The target was cytochrome c oxidase assembly factor 6 from Cantharellales.

Target sequence: MSTPVAPSREDRKRCWESRDIYFSCLDAAQVVVPGEEGTKCDAQKKAYGTDCAKSWVDYFNKRRVLAERQKATLKEVERQRLEAEAKGFRR

Starting minibinder sequence: DDEEFLKELLFEEFGEEVEIGLEFLKELAELYPKDEEVIEIILEASKKMSKLIAKFIEALNNGDYKKAYDIMEEFFFEIAYVLEEIMQ

All structures and outcomes described here were computed predictions, and none was measured in a laboratory.

The first mutant changed Glu13 to Leu, Glu16 to Asp and Glu17 to Gln in the binder's first helix, and was predicted to bind far worse than the starting design. Glu13 had formed a hydrogen bond to target Thr73, Glu16 a salt bridge to target Arg69, and Glu17 a hydrogen bond to target Gln70. The mutant could not be placed reliably on the target, which suggested that these glutamates mattered without showing which mattered most.

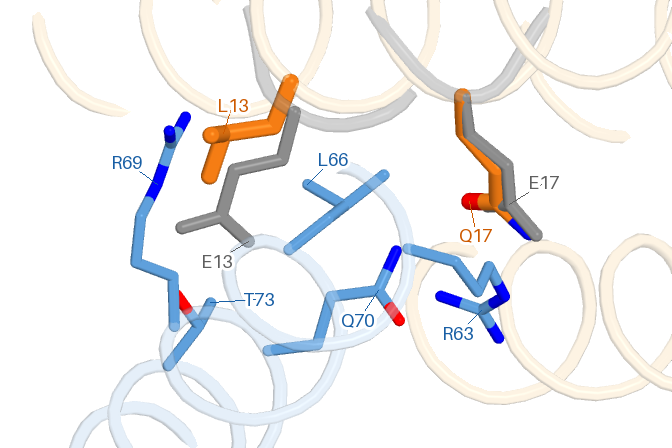
Glu13 to Leu and Glu17 to Gln, overlaid on the earlier pose near target Arg69, Gln70 and Thr73, with old side chains gray, new ones orange and target residues blue. Here and below, any dashes link polar atoms that lie close in one sampled model; a bond that most other predictions lack is treated as absent in the text.

Changing Lys66 to Gln and Ile79 to Leu in the third helix, along with the terminal Gln88 to Lys, left predicted affinity about the same. Gln66 retained target Val77 but not Leu74 or Glu78, Leu79 only grazed target Tyr59, and Lys88 lost the backbone hydrogen bond to target Arg9. The lost contacts seemed dispensable, and the starting design remained the running best.

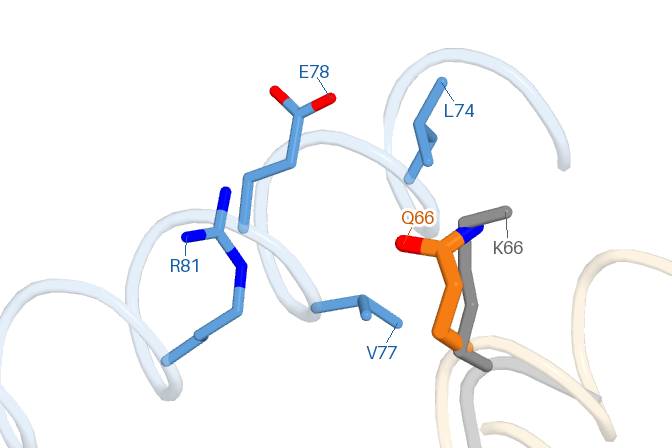
Lys66 to Gln, with target Leu74, Val77, Glu78 and Arg81.

Near the binder's amino terminus, Glu3 to Arg and Glu4 to Ala were together predicted to strengthen binding greatly. Glu3 had scarcely reached target Gln80, whereas the longer arginine formed a hydrogen bond to it. Position 4 had no lasting target contact before or after. The new bond, the reduced negative charge and alanine's preference for helices may each have contributed. Both substitutions were carried forward in the new running best.

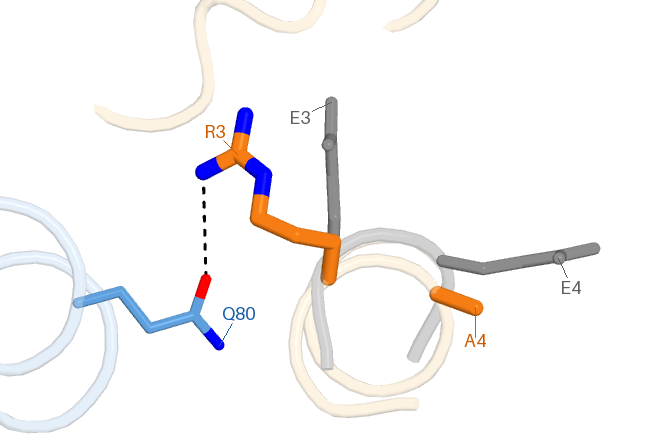
Glu3 to Arg and Glu4 to Ala, with target Gln80.

With Arg3 to Asn, Glu13 to Asn and Phe24 to Val, predicted affinity decreased sharply from that level. The asparagines preserved the hydrogen bonds to target Gln80 and Thr73, but Asn13 no longer lay against target Leu66, Arg69 and Gln70. Val24 kept target Tyr59 and lost Trp56. Hydrogen bonds alone apparently could not make up for the surface that the larger side chains had covered.

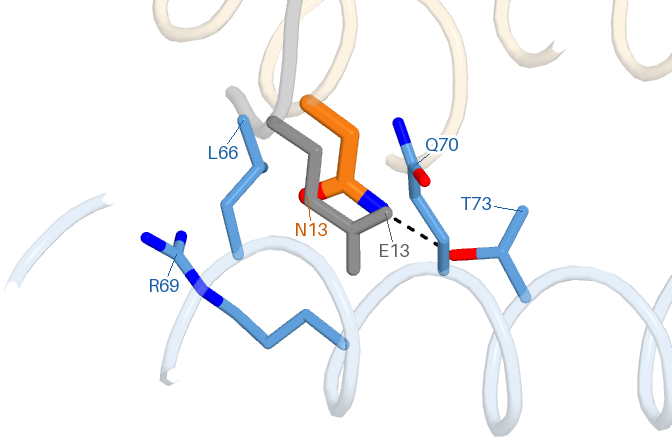
Glu13 to Asn, with target Leu66, Arg69, Gln70 and Thr73.

A mutant combining Arg3 to Gln with Glu16 to Gln was predicted to bind worse than the running best. Gln3 only brushed target Gln80, while Gln16 stayed against target Leu66 but replaced the salt bridge to target Arg69 with a hydrogen bond. Either the missing bond at position 3 or the missing charge pair at position 16 could have been responsible.

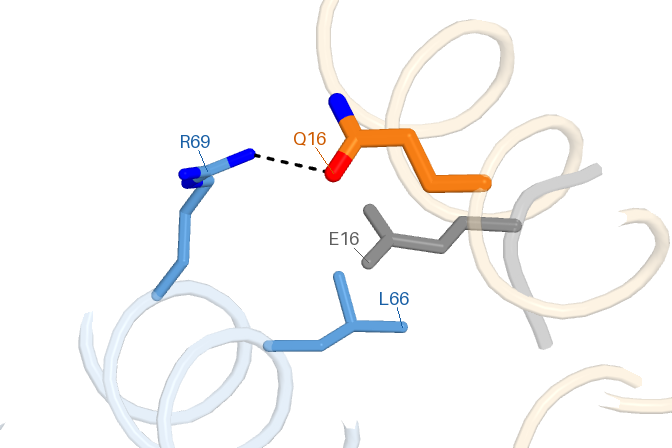
Glu16 to Gln, with target Leu66 and Arg69.

The substitutions Leu10 to Thr and Glu13 to Lys were expected to hurt binding severely. Both original side chains had rested on target Thr73, and no dependable arrangement of the complex emerged without them. Lysine would have brought a positive charge close to target Arg69, and threonine offered less nonpolar surface than leucine, although both explanations rested on the earlier structure.

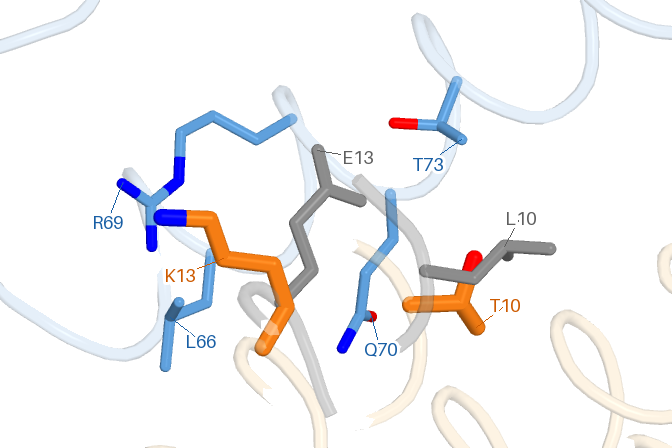
Glu13 to Lys and Leu10 to Thr, with target Leu66, Arg69, Gln70 and Thr73.

When Asp2 to Glu, Glu73 to Met and Ile79 to Val were made together, predicted affinity increased. Glu2 kept the salt bridge to target Arg79 and the backbone hydrogen bond to target Gln80, and added packing against that glutamine, though it remained near the target's acidic Glu76 and Glu83. In the third helix, Met73 reached target Gln70 from a previously disengaged position, and Val79 settled against target Tyr59, which Ile79 had only skimmed in the running best. Closer packing at any of these sites may have helped, and all three substitutions entered the running best.

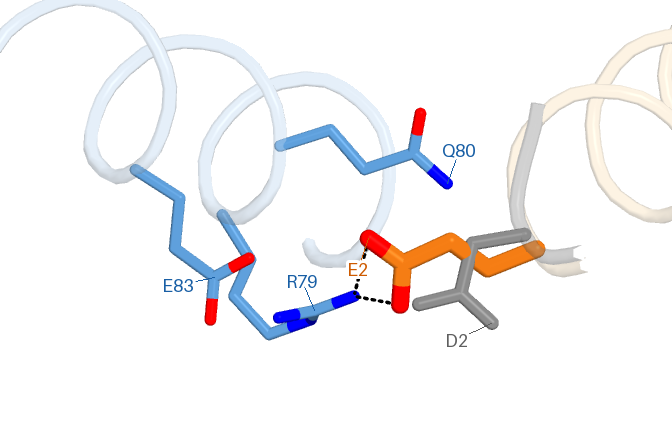
Asp2 to Glu, with target Arg79, Gln80 and Glu83.

On this background, Glu17 to Asp, Glu27 to Ala and Tyr69 to Phe were predicted to weaken binding. The shorter Asp17 still touched target Leu66 but lost the salt bridge to target Arg63 and the hydrogen bond to target Gln70. Phe69 packed along the same target helix as tyrosine but lacked the hydroxyl that had bonded to the Gln70 backbone, and Ala27 largely withdrew from target Ser55. The lost polar contacts offered a plausible explanation.

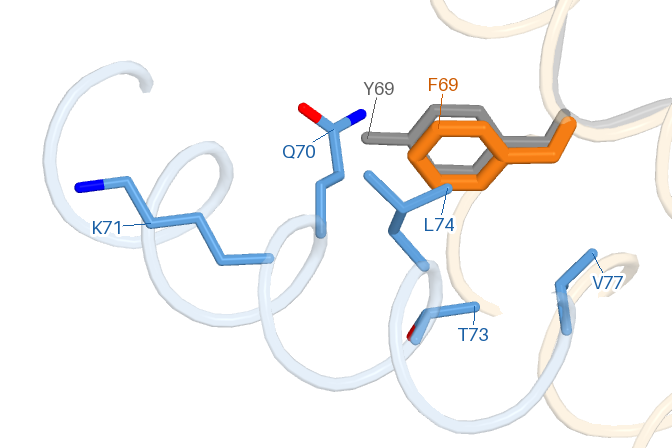
Tyr69 to Phe, with target Gln70, Thr73 and Leu74.

The mutant carrying Leu31 to Met, Lys66 to Arg and Met87 to Phe was predicted to bind about as well as the running best. Met31 added contact with target Trp56, and Arg66 gained target Leu74 and a salt bridge to target Glu78. Phe87 lay against target Arg12, Trp16 and Trp56, but gave up target Lys13 and the backbone hydrogen bond to target Arg9. Gains and losses may have cancelled, and the substitutions were not retained.

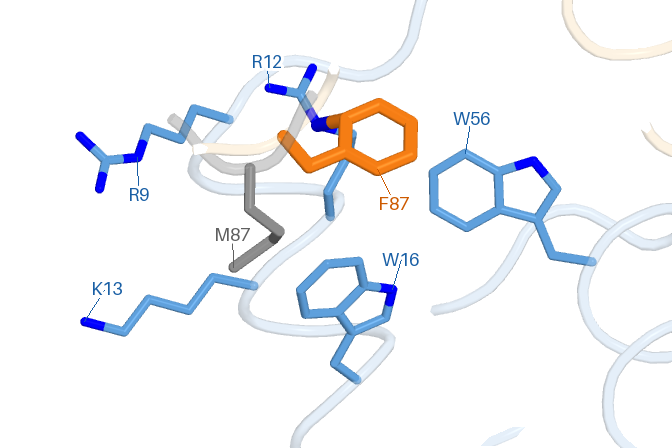
Met87 to Phe, with target Arg9, Arg12, Lys13, Trp16 and Trp56.

Pairing Glu17 to Asp with Tyr69 to His was expected to hurt binding. Histidine preserved the hydrogen bond to the backbone of target Gln70, but Asp17 again failed to bond with target Arg63 and Gln70, and binder Arg3 lost its bond to target Gln80. Because the decline occurred even with a hydrogen bond at position 69, the shortened acid became the likelier cause.

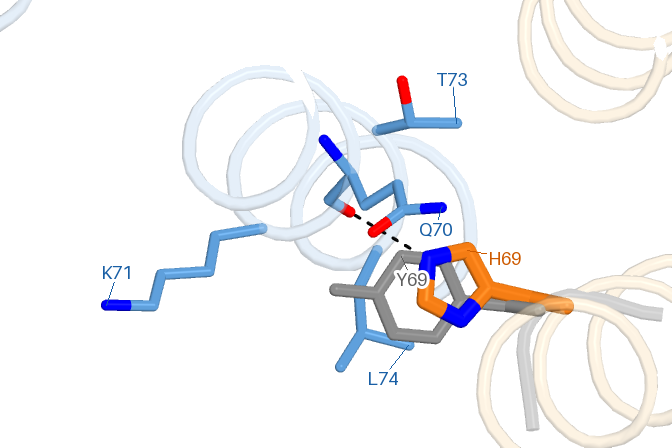
Tyr69 to His, with target Gln70, Lys71, Thr73 and Leu74.

For Glu17 to Asp combined with Gly21 to Leu, predicted affinity also decreased. Gly21 had been at the margin of target Tyr59, and leucine found no stable partner despite its size. Asp17 was once more left with target Leu66 alone. This recurring pattern suggested that position 17 needed the reach of glutamate, although aspartate was never tested by itself.

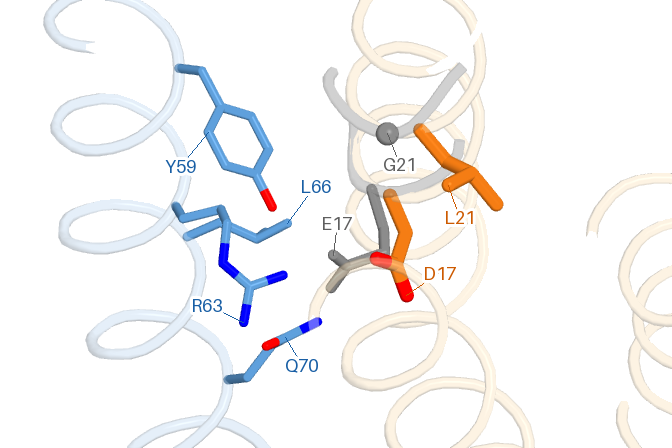
Glu17 to Asp and Gly21 to Leu, with target Tyr59, Arg63, Leu66 and Gln70.

Two aromatic substitutions, Gly21 to Tyr and Ile86 to Trp, were predicted to weaken binding greatly. Tyr21 gained packing on target Tyr59 and a hydrogen bond to target Arg63, while Trp86 kept isoleucine's contacts with target Arg12 and Trp56. These local contacts did not explain the result. Farther away, binder Glu13 lost packing on target Leu66 and Arg69, so the added bulk may have shifted the first helix.

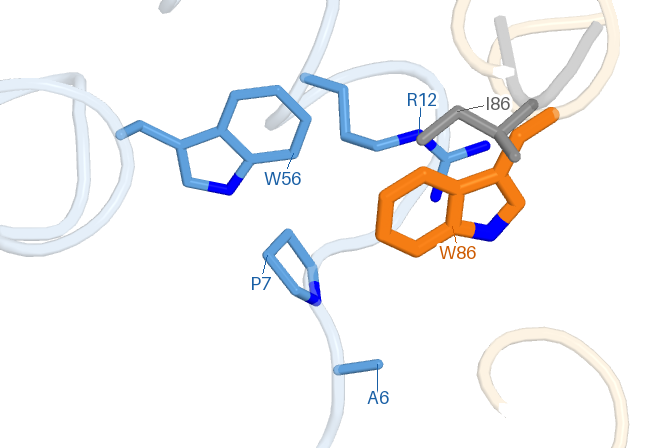
Ile86 to Trp, with target Ala6, Pro7, Arg12 and Trp56.

Changing Arg3 to Gln and Ile20 to Phe gave a mutant predicted to bind far worse. Gln3 lost the hydrogen bond to target Gln80 and the contact that arginine made with target Arg91. Phe20 met the same target residues as isoleucine, Tyr59 and Lys62, but binder Glu13 came away from target Leu66 and Gln70. The larger ring may therefore have compounded the loss at position 3 by disturbing nearby packing.

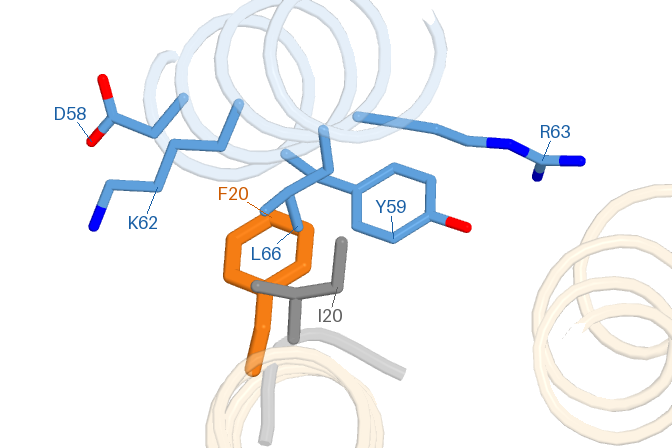
Ile20 to Phe, with target Tyr59, Lys62 and Leu66.

Together, Glu16 to Ile, Lys66 to Asn and Tyr69 to Trp produced a large decrease in predicted affinity. Ile16 could not form the salt bridge to target Arg69, and Asn66 touched target Arg81 instead of Val77. Trp69 covered more of the target helix but lost the hydrogen bond to the backbone of target Gln70. Binder Tyr32 also lost its bonds to target Pro7 and Arg12. Extra nonpolar surface seemed a poor exchange for these polar interactions.

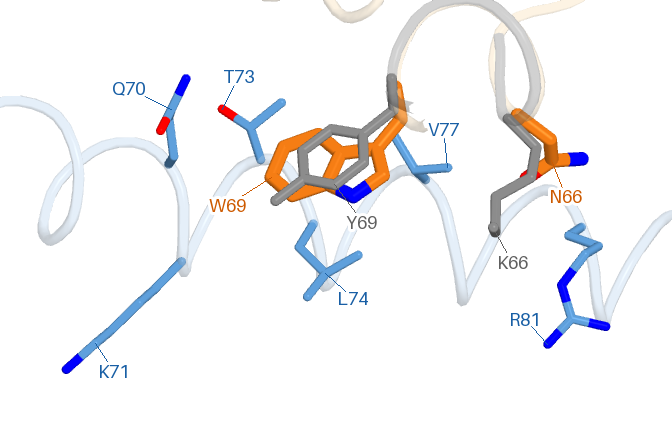
Tyr69 to Trp and Lys66 to Asn, with target Gln70, Leu74, Val77 and Arg81.

At opposite ends of the binder chain, Glu2 to Ile and Ile86 to Tyr were expected to hurt binding greatly. Ile2 gave up the salt bridge to target Arg79 and the backbone hydrogen bond to target Gln80. Tyr86 still leaned on target Arg12 but lost the backbone bond to it, as well as contact with target Trp56. Both ends of the interface had probably loosened.

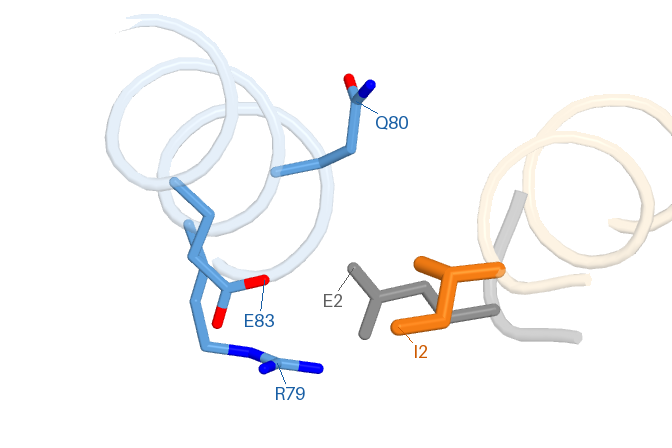
Glu2 to Ile, with target Arg79, Gln80 and Glu83.

A mutant with Glu2 to Lys, Glu13 to Pro and Phe24 to His was predicted to bind much worse. Its position on the target was uncertain, so only the former contacts could be interpreted. Lysine reversed the charge facing target Arg79, proline probably distorted the first helix opposite target Thr73, and histidine offered a more polar ring to target Trp56 and Tyr59.

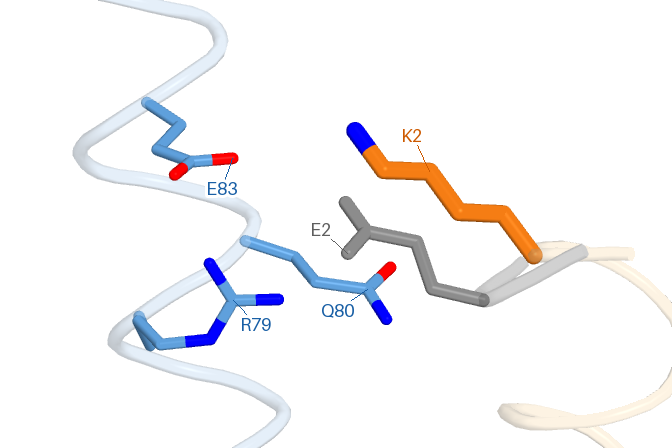
Glu2 to Lys, overlaid on the earlier pose, with target Arg79, Gln80 and Glu83.

The conservative substitutions Glu17 to Gln and Phe24 to Tyr were predicted to weaken binding sharply. Gln17 kept the hydrogen bond to target Gln70 but, being neutral, lost the salt bridge to target Arg63. Tyr24 stayed on target Tyr59 and lost Trp56, as valine had. The result was consistent with a need for charge at position 17, for a wholly nonpolar ring at position 24, or for both.

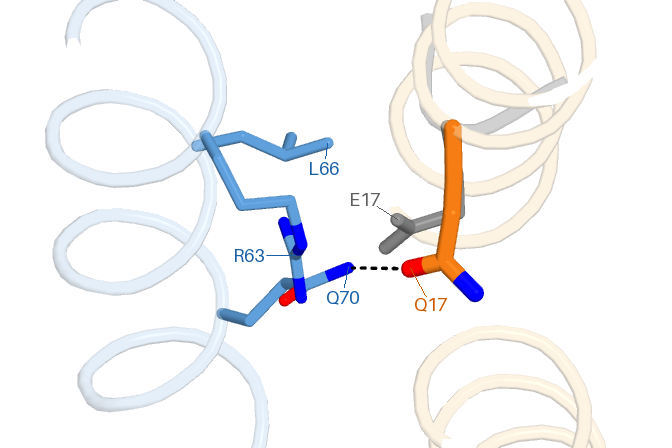
Glu17 to Gln, with target Arg63, Leu66 and Gln70.

After Ile20 to Trp, Met72 to His and Met87 to Val, predicted affinity decreased steeply. Trp20 remained on target Tyr59 and Lys62, and His72 on target Gln70, while the shorter Val87 lost target Lys13. These modest local changes explained little. However, binder Glu2 and Arg3 both lost interactions with target Gln80, hinting that the altered shapes had changed how the binder was seated.

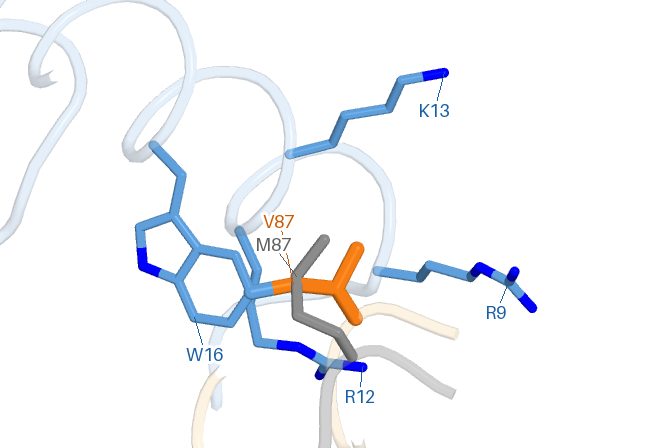
Met87 to Val, with target Arg9, Arg12, Lys13 and Trp16.

In the third helix, Met72 to Thr and Leu83 to Phe yielded a mutant predicted to bind far worse than the running best. Thr72 hardly reached target Gln70, against which methionine had packed, whereas Phe83 kept target Trp16 and added Phe60. Threonine's short reach and lower helix propensity, or crowding by the new ring, may have outweighed that added contact.

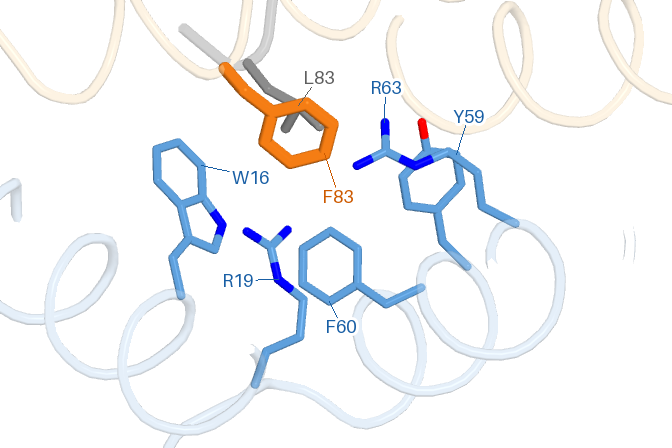
Leu83 to Phe, with target Trp16, Tyr59 and Phe60.

The best design overall carried Asp2 to Glu, Glu3 to Arg, Glu4 to Ala, Glu73 to Met and Ile79 to Val. It was predicted to bind far better than the starting design, and its interface was modelled with confidence.

Final minibinder sequence: DERAFLKELLFEEFGEEVEIGLEFLKELAELYPKDEEVIEIILEASKKMSKLIAKFIEALNNGDYKKAYDIMMEFFFEVAYVLEEIMQ

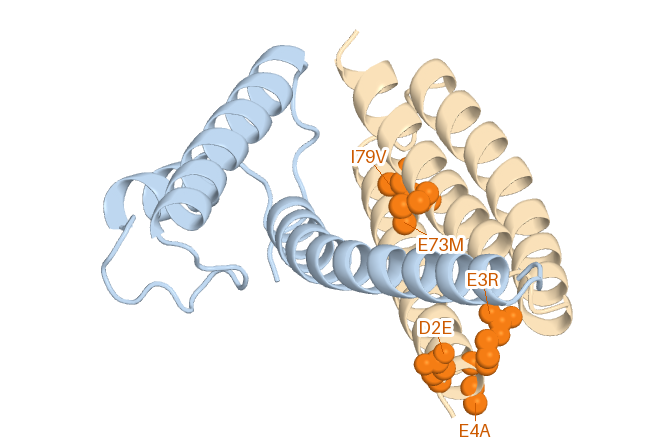
The final complex, with the target pale blue, the binder pale orange and the side chains that differ from the start as orange spheres.

The predictions favored a binder whose first helix matched the target's arginines with glutamates: Glu2 to target Arg79, Glu16 to target Arg69 and Glu17 to target Arg63. They also favored binder Arg3 bonded to target Gln80, and binder Glu13 bonded to target Thr73 while packing across its neighbors. Binder Tyr32 and Tyr69 supplied hydrogen bonds to the target backbone. Because substitutions were always made in groups, the preference at any single position remained an inference.

Nonpolar positions appeared to depend on fit more than size. The favored binder placed Ile20, Phe24 and Val79 around target Tyr59, with Phe24 also reaching target Trp56. It set the flexible Met72 and Met73 against target Gln70, and the aliphatic Leu83 and Ile86 against target Trp16 and Arg12, respectively. Binder positions 31, 66, 87 and 88 accepted some substitutions with little net change. The predictions argued against shortening, neutralizing or reversing the interface glutamates of the first helix, putting proline in that helix, replacing Phe24 or Met72, and introducing aromatic bulk at positions 20, 21, 83 or 86, even where a larger ring gained contacts of its own.